# Nanobody substitutions against carboxypeptidase Y inhibitor

The target was carboxypeptidase Y inhibitor from Sordariomycetes.

Target sequence: MLWRSALLVVAQLGSVIGREQQMLGSDGHSLDEIRDKLLEAEVIPTVIDDFPPALALSASWKHDSADLGNTLKPDHLKKAPKIHLDHVKSDPSLEAVLKKKMTYVIVLTDPDAPSRDDPKWSEFCHWIAVGTAKTSSKTTNCSSKKHRKSKKSKNHLKDLVKYKAPAPPPKTGKHRYVFLAFVAANGTTEKLHLSKPGERKHWGSEKPVHGVREWAHENGLAPVAANFIYAQNEEQ

Starting nanobody, numbered sequentially rather than by an antibody scheme: QLQLVESGGGLVQAGGSLRLSCTASGMTWVMGWFRQGPGKEREFVAPINWFTGSTYYVDSVKGRFTISRDNAKNTLYLQMNSLKSEDTAVYYCAASRFPGLDIQYWGKGTRVTVSS

Computed backbone of the complex, before any changes:
């Protein structure tokens, strides 16, 4: 049974329309703003069908971070970014959801490979990584042990498809590089058994229009967060 | 704040049909129908998962009720056929913005009365 009482959410209702419009993630954007940016950039429906974002996704590198369509230099994107998923504190019902310790699947995909005008390799799979929320292990300083461990919260990502940095070809304009986070569509907290695309082009399909949408469906995954950047070669 | 507004309830003869509607003010991940009969606890009737399209019916309504959605209008329907007196209840639309998780939003309900 997926249904539970939502009476606690109703208690948060005020007289002011739009209280939820300030459901901010780590980047200061509301969930509605995230969806609007995805629509404006045609990430919806090119990459993923319309969906209601429930979490904010942040992706950061040494010098840069994704901010819903900012343009970043490929030289700054060579290493896999640090990923965080955040709830919006102004909606307490969503906080309880995150406490379920779900497995999150992080994806980076390029619908514009080799160019937006001629995307014949689309989509190009740049990264698939799985994050398992782990209970904070309180590693106490035990008198019986000689090695001491600092207390750690774990958001460690394990690659299913290794990160391949954005490297758009010269003279192809801006490419959209789209980050998505997924969970099991049925809400399970059990370990996920995911297929690995056989190659990056078309996410391993022989069909020319194939990408993360189809892969997620085949694996029983539902999108819950997104972010994106543009990147282009310096030579235009 | 997401708003859910039901309509279509009323008085109907046993064996008859009704169609309930629920319009949401925005997109939802899962929507569904619950009902509360006289003196009973609120019970689940049928959910529909926006992303997968999958649905499930409580046994007492299988083959008689059909849930469907119109994504363009953010509207959920419940077609109720072959109505029985035990289907008399207040029917509630419910929604969640996160997959497989707690109901976050409820409509005010629409009353269905099935006379014998």
């Amino acid at each position: 049974m997926l249904w539970r009482s939502a009476l606690l959410v109703v208690a948060q209702l005020g007289s002011v329309i739009g209280r939820e419009q300030q459901m901010l993630g780590s980047d200061g954007h509301s969930l509605d703003e995230i969806r609007d940016k995805l629509l404006e950039a045609e990430v919806i429906p090119t990459v993923i069908d319309d969906f209601p974002p429930a979490l904010a996704l942040s992706a950061s590198w040494k010098h840069d971070s994704a901010d819903l369509g900012n343009t970043l230099k490929p030289d700054h994107l060579k290493k896999a970014p640090k990923i965080h998923l955040d709830h919006v504190k102004s909606d307490p019902s969503l906080e309880a959801v995150l406490k379920k310790k779900m497995t999150y699947v992080i994806v980076l995909t390029d619908p514009d490979a080799p160019s937006r005008d001629d995307p014949k390799w689309s989509e190009f799979c740049h990264w698939i990584a799985v994050g398992t929320a782990k209970t904070s292990s309180k590693t106490t300083n035990c008198s019986s042990k000689k090695h001491r461990k600092s207390k750690k919260s774990k958001n460690h990502l394990k690659d299913l498809v290794k990160y391949k940095a954005p490297a758009p070809p010269p003279k192809t304009g801006k490419h959209r590089y789209v980050f998505l986070a997924f969970v099991a569509a049925n809400g399970t907290t059990e370990k996920l058994h995911l297929s690995k695309p056989g190659e990056r082009k078309h996410w391993g399909s022989e069909k020319p229009v194939h990408g993360v949408r189809e892969w997620a469906h085949e694996n029983g995954l539902a999108p819950v967060a997104a972010n994106f950047i543009y990147a282009q070669n310096e030579e235009q | 704040q997401l708003q859910l507004v039901e309509s279509g309830g009323g008085l109907v003869q046993a064996g008859g049909s009704l169609r309930l509607s629920c319009t949401a003010s925005g997109m939802t991940w899962v929507m569904g129908w619950f009902r509360q009969g006289p003196g009973k606890e609120r019970e689940f009737v049928a959910p529909i998962n926006w992303f997968t399209g999958s649905t499930y019916y409580v046994d007492s309504v299988k083959g008689r009720f059909t849930i469907s959605r119109d994504n363009a209008k953010n509207t959920l329907y419940l077609q109720m056929n072959s109505l029985k007196s035990e289907d008399t209840a207040v029917y509630y639309c419910a929604a969640s913005r996160f997959p497989g998780l707690d109901i976050q939003y409820w409509g005010k309900g629409t009353r269905v009365t099935v006379s014998s």

All structures and binding outcomes here were predicted by computation, and none was measured in an assay.

## 1. F98->Y and Y105->S

With the binder substitutions F98->Y and Y105->S, predicted binding was weaker than for the starting design, which remained the baseline. Binder F98 had rested in a hydrophobic patch formed by target A54, L55, V97, M102, V183 and V224, while binder Y105 had hydrogen-bonded to target D91. The variant could not be placed reliably. Burying a hydroxyl at 98 or shortening the side chain at 105 could have been costly, but their effects were not separated.

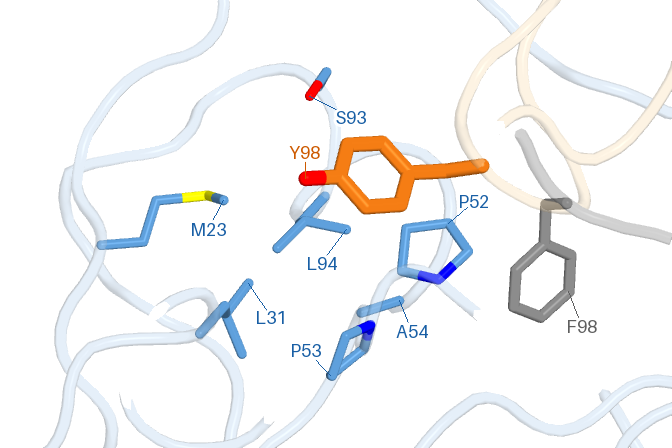
F98->Y near target P53, A54 and L94, with the old side chain gray, the new one orange and target residues blue. The close-ups each come from a single predicted structure, whose polar contacts are dashed; the discussion ignores those that don't recur across predictions.

## 2. P99->W

P99->W was expected to reduce affinity. Binder P99 had fitted against target V183, A185 and V224, and the tryptophan variant gave no dependable model of the complex. The indole may have been too bulky, or the binder loop may have needed the backbone restraint of proline.

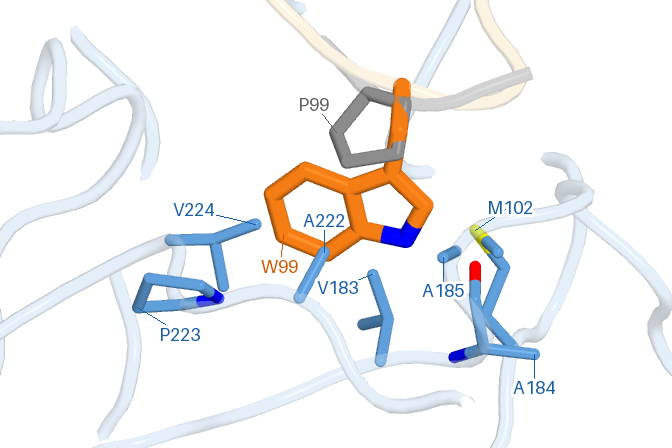
P99->W laid onto the earlier pose, near target V183, A185 and V224.

## 3. G32->W

G32->W left predicted binding essentially unchanged and was not kept. Neither residue made a steady contact with the target. The pose shifted, giving the binder G100 backbone a hydrogen bond to target K100 and separating binder F98 from target M102. These changes may have offset each other.

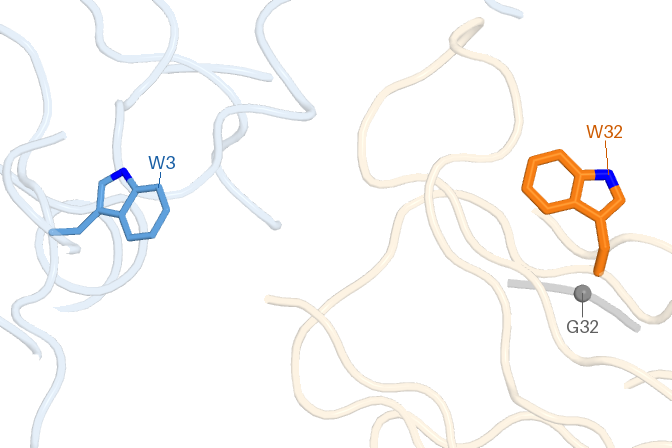
G32->W, shown with target W3.

## 4. A95->K

The A95->K variant ranked worse. Binder A95 had no consistent target contact, and the variant's placement was uncertain, so contacts did not explain the result. A long, charged side chain may have disturbed the nanobody's own structure at the base of the loop carrying F98 and P99.

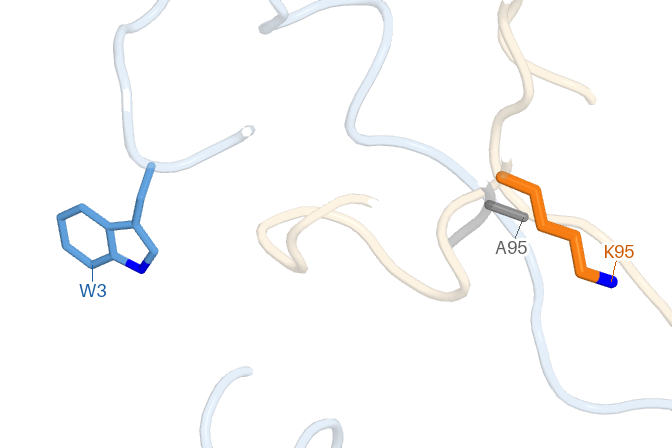
A95->K, shown with target W3.

## 5. F51->I

Predicted binding was stronger with F51->I, and this variant became the baseline. Binder F51 had leaned on target P223, whereas the isoleucine only grazed target D50 and P52. As the pose shifted, binder Q1 gained a hydrogen bond to target S93, and binder R97 met target L31 and hydrogen-bonded to the backbone of target P53. Binder L101 left target V97 and K100. The benefit plausibly came from this repositioning more than from the isoleucine's own contacts.

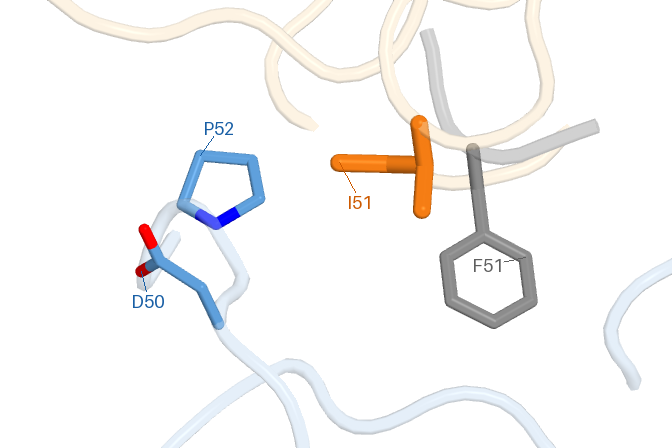
F51->I near target D50 and P52, with the old binder laid onto the new pose.

## 6. P99->A

P99->A greatly reduced predicted binding. The binder's proline had nestled against target V183, A185, A222 and V224, and no reliable pose emerged with alanine. Since both a larger and a smaller replacement ranked worse, bulk alone was an unlikely explanation. Proline probably supplied both a close fit and a suitable bend in the loop.

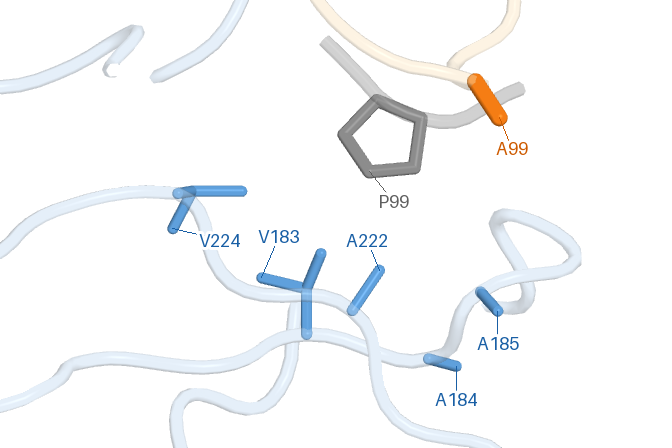
P99->A laid onto the earlier pose, near target V183, A185, A222 and V224.

## 7. F98->Y and G100->A

Combining F98->Y with G100->A gave a variant that ranked far worse. Binder F98 had contacted target A54, L55, V97, Y104, V183 and V224, while binder G100 had just brushed target A185. The new complex could not be modelled with confidence. The hydroxyl may have suited the nonpolar patch poorly, or the added methyl may have strained the loop, but neither substitution was tested alone.

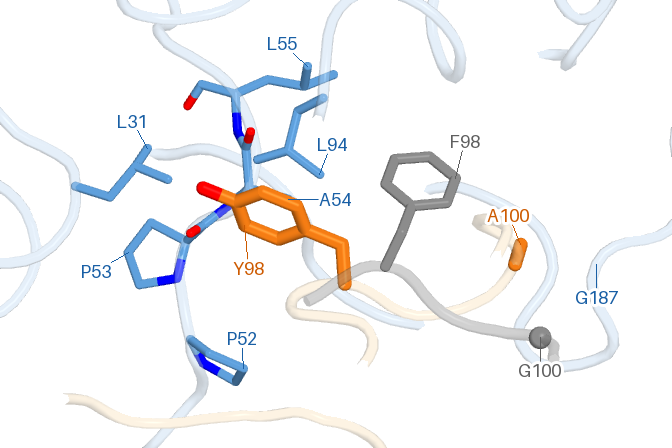
F98->Y and G100->A laid onto the earlier pose, near target A54, L55, L94 and G187.

## 8. R97->M

After R97->M, predicted binding was much weaker. Binder R97 had lain against target L31 and hydrogen-bonded to the target P53 backbone, and the variant had no well-defined placement. Methionine offers a long, flexible chain without arginine's charge or side-chain hydrogen-bond donors, suggesting that the polar end mattered.

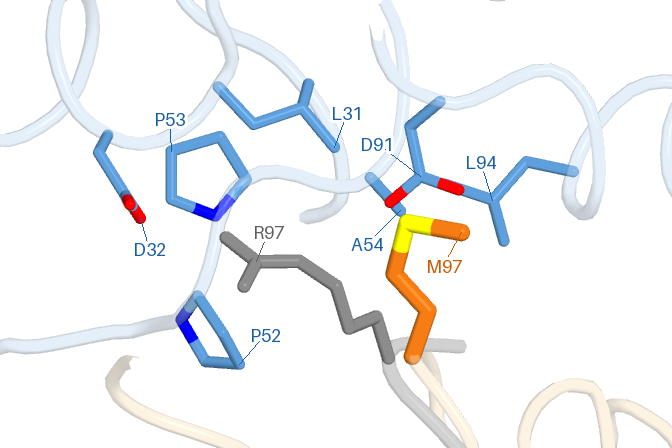
R97->M laid onto the earlier pose, near target L31, P53 and D91.

## 9. M27->F and F98->I

Together, M27->F and F98->I were expected to reduce affinity sharply. Binder M27 had stretched along target R35, D50, F51 and P52, and binder F98 had occupied the hydrophobic patch. No trustworthy pose was found for the variant. Both replacements were nonpolar, so shape probably mattered: a rigid ring might have crowded position 27, or a shorter, branched chain might have underfilled the patch.

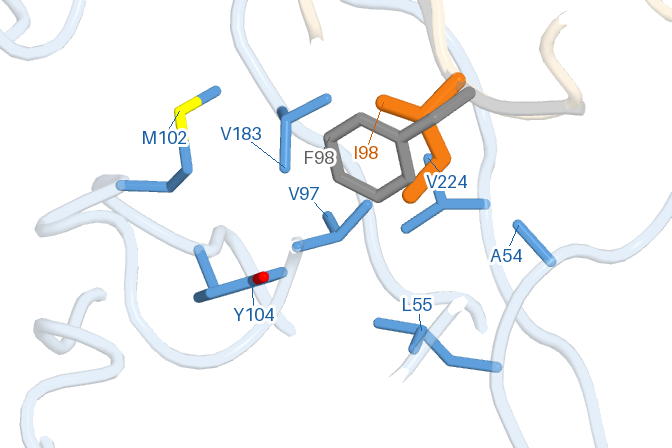
F98->I laid onto the earlier pose, near target A54, L55, V97, V183 and V224.

## 10. M27->S

M27->S reduced predicted binding. The serine stayed against target P52 and hydrogen-bonded to target D32, but gave up methionine's contacts with target R35, D50 and F51. In the shifted pose, binder F98 reached target L94, while binder Q1 lost target S93 and binder R97 lost target L31 and P53. The new contacts apparently did not compensate for those lost.

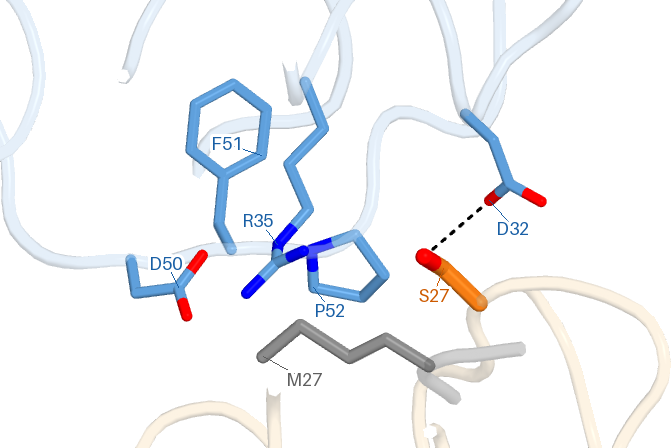
M27->S near target D32, R35, D50, F51 and P52.

## 11. T52->G

T52->G greatly improved predicted binding and joined F51->I in the baseline. Neither threonine nor glycine held a steady target contact, so the effect appeared indirect. The pose shifted, moving binder M27 from target D50 and F51 onto target L31, D32 and P53, while binder R97 left target L31. Glycine's backbone freedom may have let its loop settle more favorably, although the contacts did not clearly explain so large a gain.

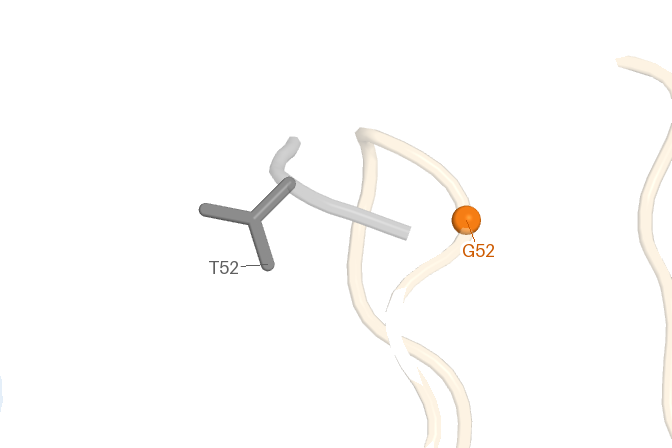
T52->G with the old binder laid onto the new pose and no target residue close enough to draw.

## 12. F98->H

The F98->H variant ranked worse. Histidine retained contacts with target A54, V97, M102, V183 and V224 but lost those with target L55 and L98. The pose shifted, and the binder G100 backbone exchanged its hydrogen bond to target A185 for one to target K100. Binder Y105 gained a hydrogen bond to target S93, while binder W29 and P99 lost target P223 and A222, respectively. This single substitution suggested that the patch preferred phenylalanine to a smaller, more polar ring.

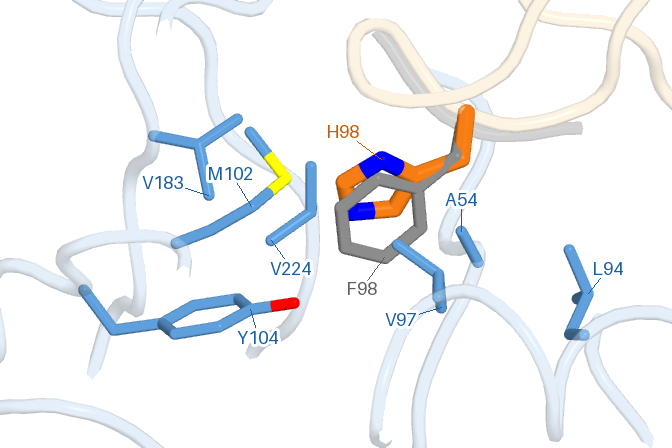
F98->H near target A54, V97, M102, V183 and V224.

## 13. L101->V and D102->G

The pair L101->V and D102->G was expected to enhance affinity, and both were carried into the baseline. Binder L101 had lacked a steady contact, whereas valine rested against target V97. Glycine gave up the salt bridge between binder D102 and target K100. The pose also shifted, adding a hydrogen bond from the binder L2 backbone to target D91. Better packing or a freer loop may have outweighed the lost salt bridge, but neither substitution could be credited alone.

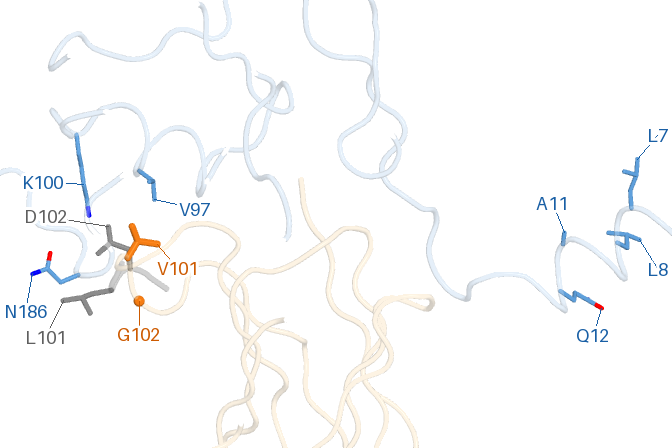
L101->V and D102->G near target V97, K100 and N186.

## 14. W50->Y

Predicted binding was weaker with W50->Y. Binder W50 had covered target R35, D50, F51 and P52 and hydrogen-bonded to target D50. Tyrosine still lay against target D50, F51 and P52, but hydrogen-bonded to target R35 instead. Elsewhere, target D91 gained a salt bridge to binder R97 and lost its bond to binder L2, and binder Q104 left target V97. The broader indole, with its ring NH, probably matched this surface better.

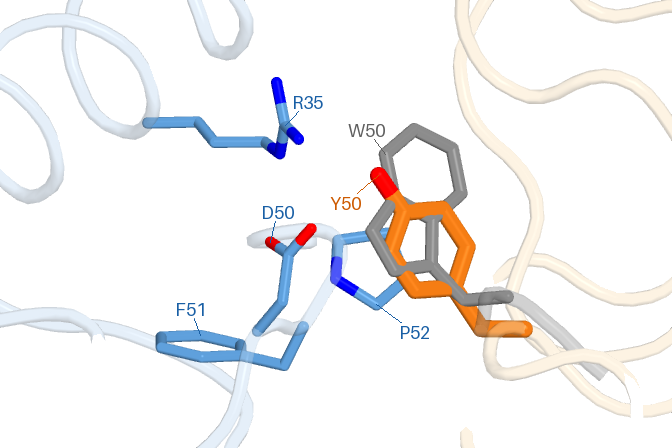
W50->Y near target R35, D50, F51 and P52.

## 15. G100->R

With G100->R, the design ranked far worse. Binder G100 had formed a backbone-to-backbone hydrogen bond with target A185, and the variant could not be positioned with confidence. Such a close approach may have left no room for arginine, or the turn may have required backbone angles that favor glycine.

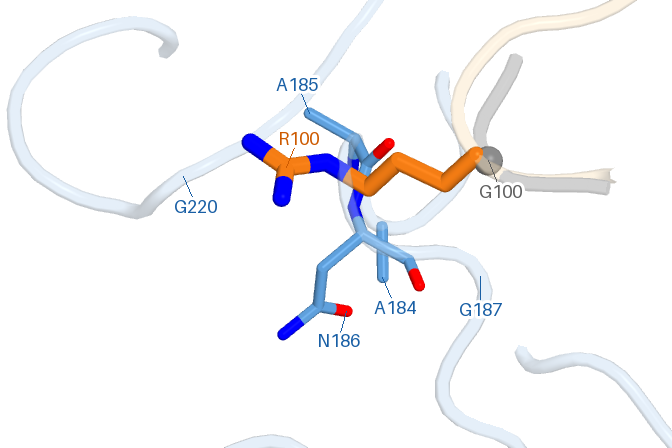
G100->R laid onto the earlier pose, near target A185, N186 and G187.

## 16. W50->K

W50->K made predicted binding much weaker. Lysine touched target F51 and P52 and hydrogen-bonded to the target D50 backbone, but lacked tryptophan's packing against target R35 and D50. Binder M27 gained contacts with target D50 and F51, and binder G100 bonded to target K100. However, binder Q1 and L2 lost target D91, and binder S25 lost its backbone bond to target E20. The larger penalty for lysine than for tyrosine suggested a preference for a broad aromatic face.

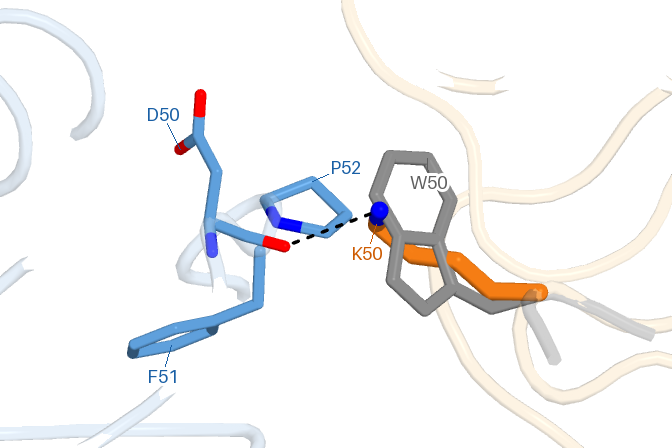
W50->K near target D50, F51 and P52, with the old binder laid onto the new pose.

## What the predictions favored

The best design was variant 13, which carried F51->I, T52->G, L101->V and D102->G and ranked far better than the start.

Final sequence: QLQLVESGGGLVQAGGSLRLSCTASGMTWVMGWFRQGPGKEREFVAPINWIGGSTYYVDSVKGRFTISRDNAKNTLYLQMNSLKSEDTAVYYCAASRFPGVGIQYWGKGTRVTVSS

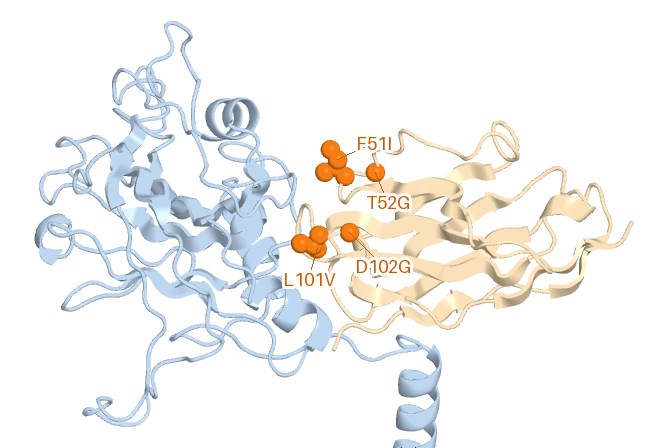
The final complex, with the target pale blue, the binder pale orange and side chains that differ from the start as orange spheres.

The predictions favored a nonpolar aromatic ring at binder position 98, seated among target A54, L55, V97, L98, M102, V183 and V224. Beside it, they favored proline at 99, against target V183, A222 and V224, and glycine at 100, bonded to the target A185 backbone. Around target R35 and P52, they preferred the binder's broad W50 and flexible M27. Arginine was preferred to methionine at binder 97, where it formed a salt bridge with target E20 in the final model.

Around these anchors, the favored binder residues were smaller than those they replaced: isoleucine at 51, glycine at 52, and valine at 101 paired with glycine at 102. They probably helped by changing how the nanobody sat on the target. The predictions argued against a polar ring at binder 98, replacing P99, adding a long charged side chain at 95 or 100, and trading the broad packing of M27 or W50 for a smaller residue with a new hydrogen bond.